# Designing an antibody Fv against ThiD

An aspartate near the end of a helix stands out at this site, offering a negative charge right beside a patch of nonpolar side chains. It belongs to the target, hydroxymethylpyrimidine phosphate kinase ThiD from Bacillales, whose sequence here may cover only one domain. All structures and binding effects below are computed, not measured in experiments.

Target sequence: MSLKKVLTIAGSDTSGGAGIQADLKTFQELGVYGMTALTTVVTMDPKNHWHHEVFPQPVELVEKQLETILSVGIDAMKTGMLGTVEIIELSARKIDEHKLDRVVIDCNGM

Starting Fv: VH: QVQLLESGAVLARPGTSVKISCKASGFRFGSSILHWVKQRPGQGLEWIGGNVALFGLYMYDPKFQGRVTITADTSTSTVFMELSSLRSEDTAVYYCARISVRDKDYWGQGTLVTVSS VL: DIQMTQSPSSLSASVGDRVTITCKASQDIGYYLSWYQQKPEKAPKSLIYYTNNLRDGVPSRFSGSGSGTDYTLTISSLQPEDFATYYCLQRFTLPLTFGGGTKVEIK

This is the structural model for those sequences.
């Protein structure tokens, strides 16, 4: 059986407990080849009650990541935190253009 | 070419629900974000929520969470917004809109909802 | 949530005047700022997106500028059809948030 290739479009949780970090750990445990399109970086400020701060990536950079990954081909994908309205629009367009039908939406942050 | 056509004005009683529609044409319906915007008489614009039908993604301002439900019917290219437990402050014009950086914005004509006892 | 503070809330001006409207965001919004014009009983009309890009059909007397938290709409020579209410909108993150509006009236 060939190795399944899976995309996550999500943020980086610098704590490692969520985001692409959790997704990659889950993909590795399930024996699938995980690829990431990074939408945001999320930090927690230890000097302000671990307040989360979100740093979205430029939409052009997210697009370049998606074009790289989708050119390789994928078997399934999920979304997590998408960050900005423009990144949501980009993600929806790419799913539509590539006729992706194995899509799981797992973004509670939007 | 792009058109957003909303349903007609509604007169409703407090405590009831209203469901308004927005029929889209001239663009790829399922891959666009369709937004809902509220404007009370003589007041400014307020975002309610939106959706991406292809994703099954629905987004709401927390102020409206629990009373607003957005749904979509892709076979008719129509988005619906249902507002429950109506109050007098829900009297407003409700716009559907396609708001995009990459394309022109398109707005529906607005649906007046009047809540009166 | 990102708060948009728009000023002034209203102004009176004559045809030919230069009009300046400002919006201040509660955090950096990275140029994701649009301007809308609304006339009574009409839907908002988009004027400018991404800080300074005019929509097709918008007269060149309208211009936008700004960065970070501070953004400006300028009408270089006010015309009779420009008497309306103007709104800014940040599109950086959800929820989308509008400024409170600026009503431009005839003096």
């Amino acid at each position: 059986m060939s190795l399944k290739k899976v995309l996550t479009i999500a943020g980086s949780d610098t704590s490692g407990g969520a985001g692409i970090q959790a997704d990659l750990k889950t993909f590795q445990e399930l024996g699938v080849y995980g690829m990431t399109a990074l939408t945001t970086v999320v930090t927690m400020d230890p000097k302000n009650h671990w307040h989360h701060e979100v740093f979205p990536q430029p939409v052009e950079l997210v697009e370049k990541q998606l074009e790289t990954i989708l050119s390789v081909g994928i078997d399934a994908m999920k979304t997590g935190m998408l960050g900005t309205v423009e990144i949501i629009e980009l993600s929806a367009r790419k799913i539509d253009e590539h006729k992706l039908d194995r899509v799981v939406i797992d973004c509670n942050g939007m | 070419q792009v058109q957003l056509l909303e349903s007609g004005a509604v007169l409703a009683r407090p405590g009831t629900s209203v469901k308004i529609s927005c029929k889209a044409s001239g663009f790829r319906f399922g891959s666009s974000i369709l937004h809902w915007v509220k404007q009370r008489p003589g007041q400014g614009l307020e975002w309610i929520g939106g959706n991406v039908a292809l994703f099954g993604l629905y987004m709401y301002d927390p102020k409206f969470q629990g009373r607003v439900t957005i749904t979509a019917d892709t076979s008719t290219s129509t988005v619906f917004m249902e507002l429950s437990s109506l109050r007098s402050e829900d009297t407003a014009v409700y716009y559907c809109a396609r708001i995009s950086v990459r394309d022109k914005d398109y707005w529906g004509q607005g649906t007046l909802v009047t809540v009166s006892s | 949530d990102i708060q948009m503070t728009q000023s002034p809330s209203s102004l009176s001006a004559s045809v030919g005047d230069r009009v300046t409207i400002t919006c201040k965001a509660s955090q950096d919004i990275g140029y994701y700022l649009s301007w809308y014009q609304q006339k009574p009983e009409k839907a908002p009309k988009s004027l400018i997106y991404y800080t300074n890009n005019l929509r097709d059909g918008v007269p060149s007397r309208f211009s936008g500028s700004g960065s970070g938290t501070d953004y400006t709409l300028t009408i270089s020579s006010l015309q009779p059809e420009d008497f309306a209410t103007y709104y800014c909108l940040q599109r950086f993150t959800l929820p989308l948030t509008f400024g409170g509006g600026t009503k431009v009236e005839i003096k």

Binder residues carry H: for the heavy chain or L: for the light chain, and target residues have no prefix. Numbering is sequential along each chain and follows no antibody scheme.

The aspartate is D96, which starts out in a salt bridge with H:R28 and a hydrogen bond with H:S31. Nearby, H:L54 and H:F55 rest on the nonpolar patch around I95. Earlier in the same helix, E89 engages H:S100 and L:R91, while E86 engages L:Y32. Each candidate is built on, and compared with, the working design, meaning the best one so far.

## H:L54W

What happens when this CDR-H2 leucine becomes tryptophan?

Prediction: Affinity is lower, and the working design stays as it is. Leucine packs against both I95 and D96, whereas tryptophan keeps only D96. H:S31 also loses its hydrogen bond to D96. The large ring probably fits poorly against this part of the helix.

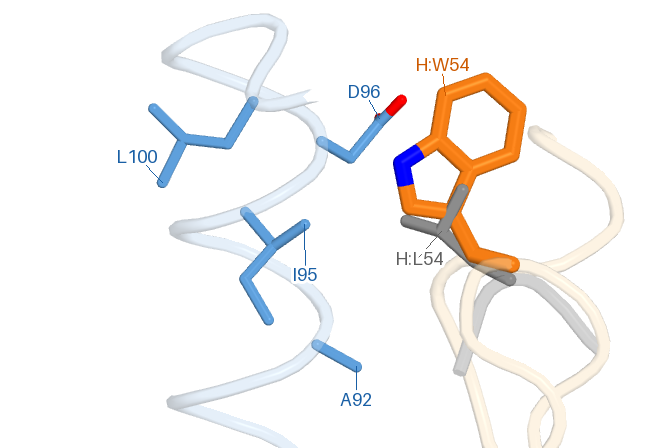
H:L54W is shown with target residues A92, I95, D96 and L100, with the old side chain in gray, the new one in orange and the target's residues in blue. The close-ups each come from a single predicted structure, whose polar contacts are dashed; the text goes by what most predictions agree on, which may be fewer bonds.

## H:V52H + H:R102D

How does the Fv respond to a histidine in CDR-H2 together with an aspartate in CDR-H3?

Prediction: The candidate underperforms badly in silico and is dropped. H:V52 only grazes I88 and A92, and H:R102 only grazes E86, yet the mutated Fv has no reliable placement. Histidine may crowd the helix, or aspartate may repel E86, but the two effects cannot be separated here.

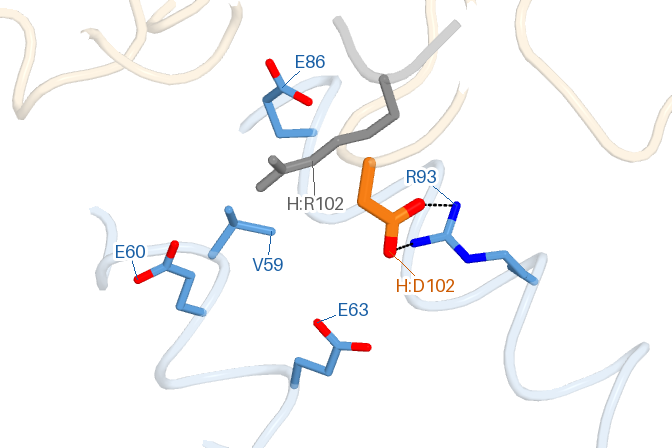
H:R102D is shown with target residues V59, E60, E63, E86 and R93.

## H:H35F

What does phenylalanine do in place of this CDR-H1 histidine?

Prediction: Binding is essentially unchanged, so histidine stays. The new ring turns a faint contact with V85 into real packing. Elsewhere, H:F55 gains I88, L:Y32 gains T84 and L:R91 forms a salt bridge with E86, while H:L54 stops packing on D96. The added contacts bring no clear net benefit.

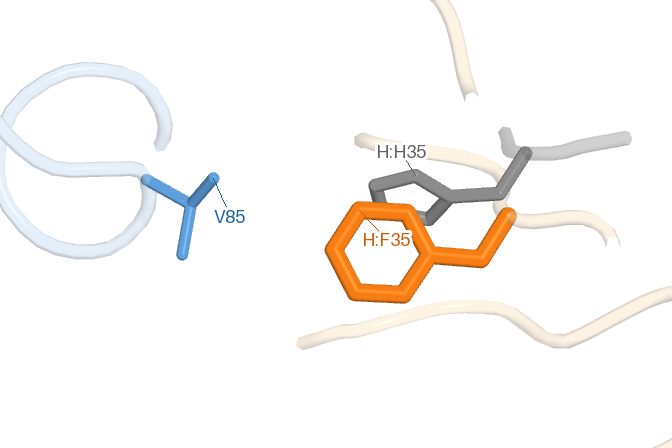
H:H35F is shown with target residue V85.

## L:L96F

What follows from exchanging this CDR-L3 leucine for phenylalanine?

Prediction: Affinity decreases sharply, and the mutation is discarded. Leucine makes only slight contact with V85, and with phenylalanine no dependable binding arrangement emerges. This position commonly lies near the junction of the two variable domains, so a bulkier ring might disturb how their loops fit together.

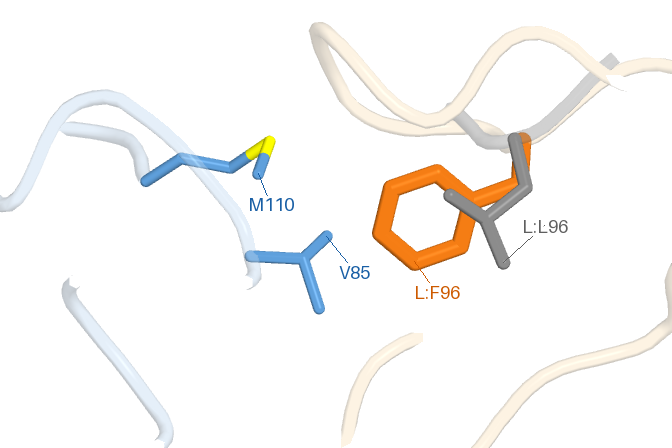
L:L96F is shown with target residues V85 and M110.

## H:L54Q

How does glutamine compare with leucine at this CDR-H2 position?

Prediction: Binding is reduced, and leucine is retained. Glutamine gives up the packing on I95 and only brushes D96, and the hydrogen bond from H:S31 to D96 disappears. Both tryptophan and glutamine lose I95, which suggests that the position needs a nonpolar side chain shaped to fit against the helix.

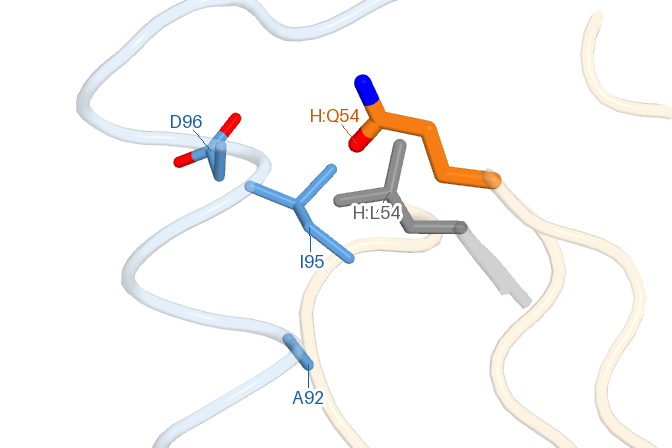
H:L54Q is shown with target residues A92, I95 and D96.

## H:L57V

What is the effect of shortening this CDR-H2 leucine to valine?

Prediction: Affinity is lower, so the mutation is not kept. Leucine reaches C107, while valine packs on I105 instead, and H:S31 no longer hydrogen bonds to D96. The shorter side chain may seat the loop a little differently, with effects that spread to CDR-H1.

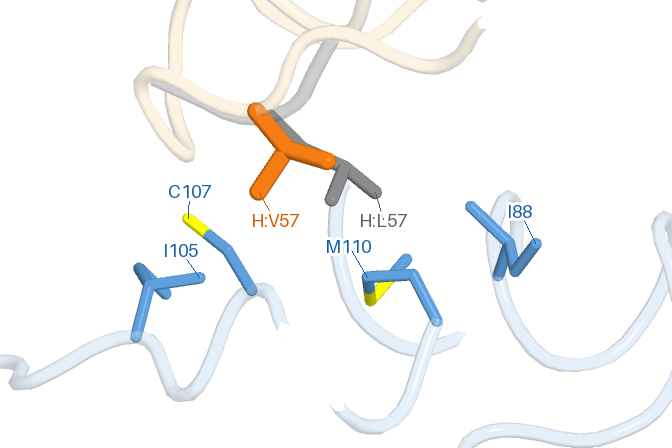
H:L57V is shown with target residues I88, I105, C107 and M110.

## L:L94V

And what does leucine to valine do in CDR-L3?

Prediction: Affinity stays about level, and the working design keeps its leucine. The packing of L:L94 against V85 and M110 fades to a light touch with valine. Since that costs little, close packing here seems to be a minor part of the interface.

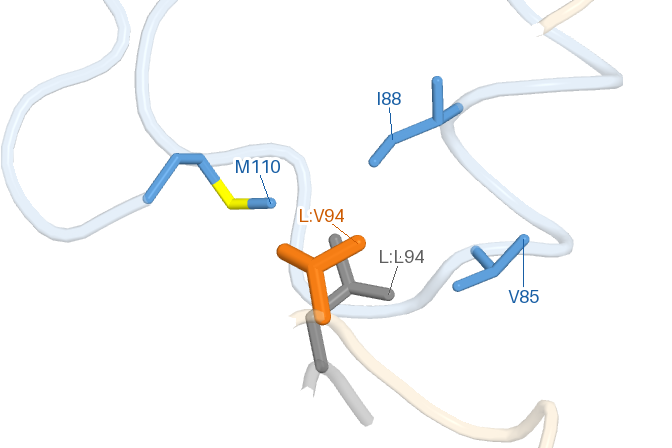
L:L94V is shown with target residues V85, I88 and M110.

## H:G56R

What comes of replacing this CDR-H2 glycine with arginine?

Prediction: Affinity increases, and H:G56R enters the working design. Glycine has no lasting contact with the target, but arginine extends far enough to pack against D106. H:F55 trades I105 for M77, and H:V101 begins to pack on E89. A positive side chain plausibly suits the neighborhood of an aspartate, although no salt bridge appears and the shifts elsewhere may also contribute.

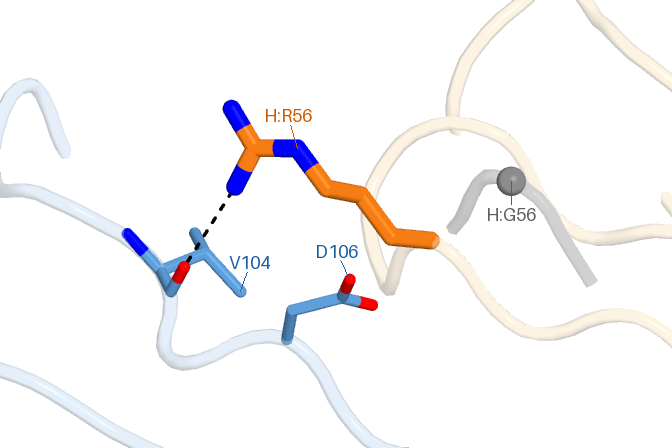
H:G56R is shown with target residues V104 and D106.

## H:I33E

How does the design fare with glutamate in place of this CDR-H1 isoleucine?

Prediction: Binding is strongly reduced, and isoleucine remains. Isoleucine packs on I88 and E89, but glutamate holds only I88. H:L54 loses its packing on D96, and new contacts from H:F55 to L82 and from H:L57 to I88 do not compensate. Placing a negative charge against a nonpolar side chain and close to E89 is the likely problem.

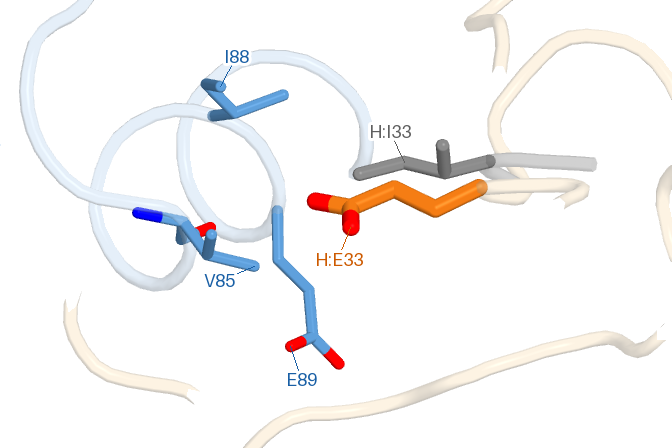
H:I33E is shown with target residues V85, I88 and E89.

## H:R102N

What happens when this CDR-H3 arginine becomes a neutral asparagine?

Prediction: The candidate underperforms in silico and is set aside. In the current working design, H:R102 forms a salt bridge with E86, though it also lies near the similarly charged R93. Asparagine scarcely reaches E86. The attraction to the glutamate therefore appears to outweigh any repulsion from R93.

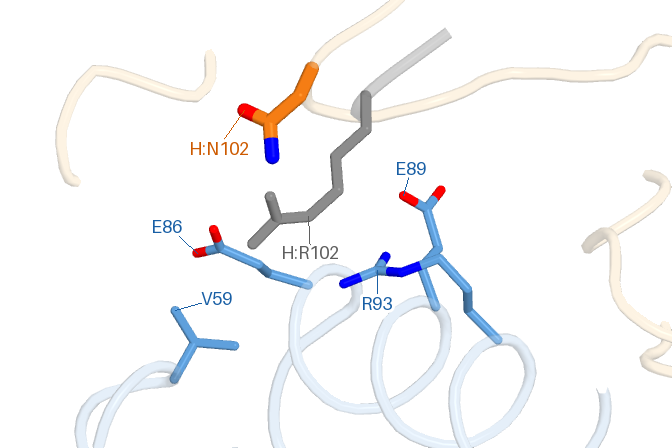
H:R102N is shown with target residues V59, E86, E89 and R93.

## L:F92M

How does methionine compare with this CDR-L3 phenylalanine?

Prediction: There is no clear change in affinity, so phenylalanine stays. Methionine loses the ring's packing on T84 but preserves the hydrogen bond between the backbones of L:92 and V85. That bond needs no particular side chain, which may explain the tolerance.

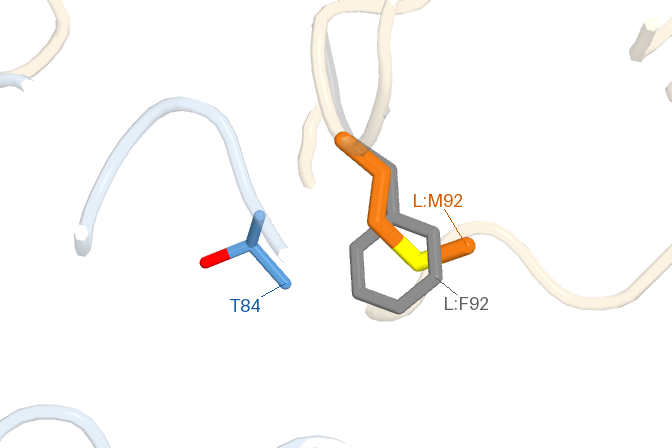
L:F92M is shown with target residue T84.

## H:I33V

What does trimming this CDR-H1 isoleucine to valine do?

Prediction: Affinity decreases, and the working design is left alone. Valine keeps E89 but packs on V85 instead of I88. H:F55 moves from M77 and T79 to L82, I88 and I105, and H:L54 stops packing on D96. Together with the glutamate result, this suggests that both the size and the nonpolar character of isoleucine matter here.

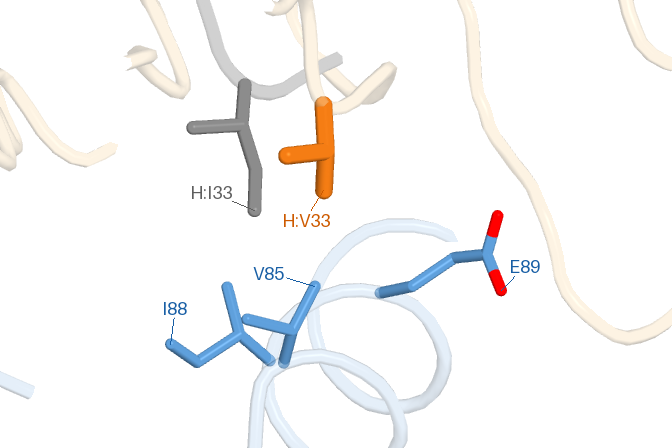
H:I33V is shown with target residues V85, I88 and E89.

## H:R28L

What is the result of putting leucine in place of this CDR-H1 arginine?

Prediction: Affinity is far lower, and arginine is kept. H:R28 forms a salt bridge with D96 despite the nearby positive charge of K99. Leucine cannot make that bridge, and the Fv no longer settles into a trustworthy position. The charge pair probably anchors this end of the interface.

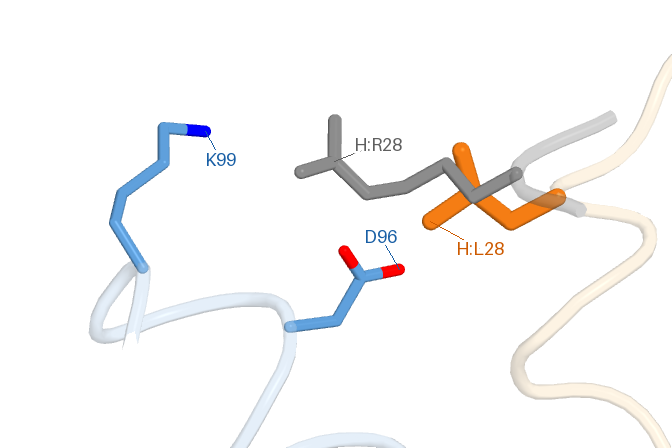
H:R28L is shown with target residues D96 and K99.

## H:F55V

How does the Fv respond when this CDR-H2 phenylalanine shrinks to valine?

Prediction: Binding is roughly unchanged, and the mutation is not adopted. Phenylalanine packs on M77, T79, S91, A92 and I95, while valine touches I95 and I105. Packing of H:S31 on A92 and of H:V101 on E89 is lost too. The contacts do not explain why so much can go at so little cost.

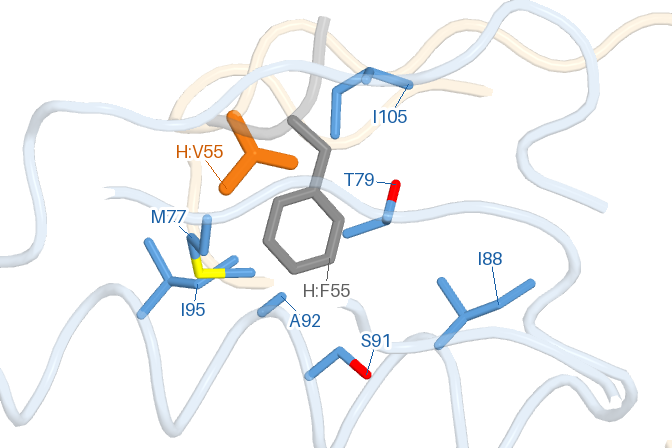
H:F55V is shown with target residues M77, T79, I88, S91, A92, I95 and I105.

## H:L54V

What does valine do in place of this CDR-H2 leucine?

Prediction: The candidate outperforms the working design in silico, so H:L54V joins H:G56R. Valine retains I95 and D96 and adds A92. H:F55 gains I9 and L82, and H:R28 adds a hydrogen bond to the D96 backbone. Unlike tryptophan or glutamine, this compact nonpolar side chain may let the loop settle closer to the target.

H:S31 loses its packing on A92 and its hydrogen bond to D96. The loss of that bond therefore cannot be assumed to explain the earlier declines.

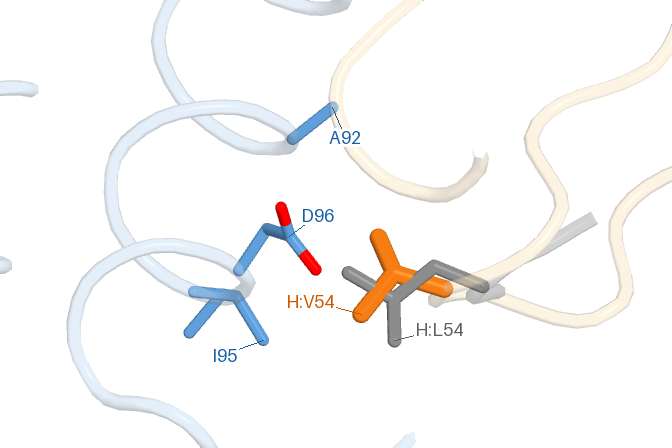
H:L54V is shown with target residues A92, I95 and D96.

## H:G30V + L:R91V

What follows from placing valines in CDR-H1 and CDR-L3 together?

Prediction: Affinity is higher, and both mutations are carried forward. Neither position makes much direct contact. H:G30 grazes A92 and D96, and its replacement grazes only D96. L:R91 by now lacks its original salt bridge with E89 and merely brushes V85, as does the valine.

Elsewhere, H:S31 recovers its packing on A92 and its hydrogen bond to D96, H:V54 gains D101, and H:R28 loses its bond to the D96 backbone. The benefit may be indirect, and neither mutation can be credited alone.

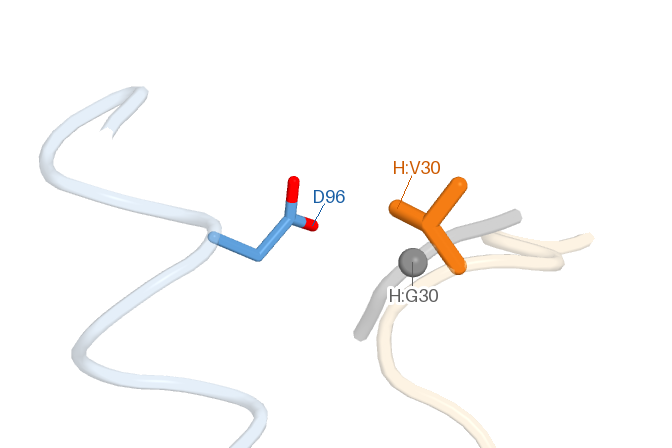
H:G30V is shown with target residue D96.

## L:F92W

How does tryptophan compare with this CDR-L3 phenylalanine?

Prediction: Binding is about the same, so phenylalanine remains. Tryptophan keeps the packing on T84 and the backbone hydrogen bond with V85, and it also reaches P56. H:V30 begins to pack on D96. As with methionine, the backbone bond survives, and the choice among these large side chains seems to matter little.

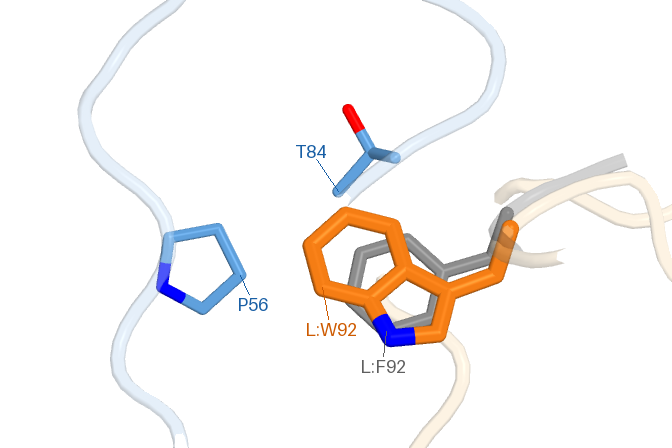
L:F92W is shown with target residues P56 and T84.

## H:G30V + H:L54V + H:G56R + L:R91V

The best design overall combines these mutations. Its predicted affinity is much higher than that of the starting Fv, and its interface is modelled with confidence.

Final Fv: VH: QVQLLESGAVLARPGTSVKISCKASGFRFVSSILHWVKQRPGQGLEWIGGNVAVFRLYMYDPKFQGRVTITADTSTSTVFMELSSLRSEDTAVYYCARISVRDKDYWGQGTLVTVSS VL: DIQMTQSPSSLSASVGDRVTITCKASQDIGYYLSWYQQKPEKAPKSLIYYTNNLRDGVPSRFSGSGSGTDYTLTISSLQPEDFATYYCLQVFTLPLTFGGGTKVEIK

Some contacts have shifted along the way. H:R56 now hydrogen bonds to the backbone of V104, and H:V54 packs on A92 and D101. H:F55 lies against I9, M77, T79, L82, S91, A92 and I95.

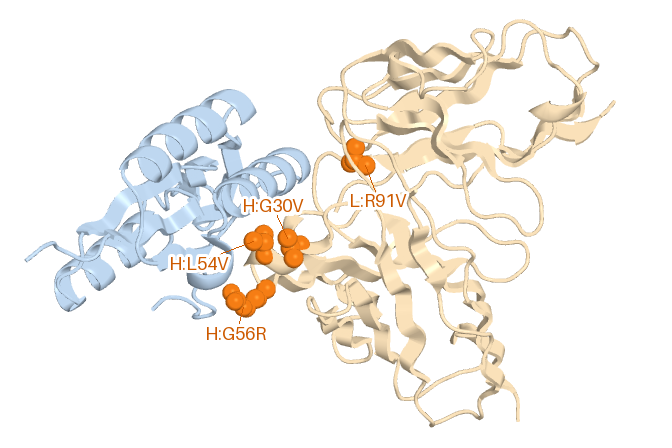
The whole final complex is shown with the target in pale blue, the binder in pale orange and the side chains that differ from the start as orange spheres.

## What does this target want from a binder?

The predictions favor positive charges opposite the acidic residues of the helix, with arginine at H:28 for D96 and at H:102 for E86. Hydrogen bonds accompany these pairs, from H:S31 to D96, from L:Y32 to E86, and from H:S100 and the H:V101 backbone to E89.

Between those charges, they favor well-fitted nonpolar side chains: isoleucine at H:33 against I88 and E89, and a compact valine at H:54 beside A92. Arginine is preferred to glycine at H:56, and leucine to valine at H:57. The valines at H:30 and L:91 are supported only as a pair. There is more freedom at H:35, L:92, L:94 and even H:55, where the substitutions tried change contacts without clearly changing predicted affinity.

The predictions argue against removing either salt-bridging arginine, making H:33 acidic or smaller, putting tryptophan or glutamine at H:54, enlarging L:96 to phenylalanine, or combining H:V52H + H:R102D.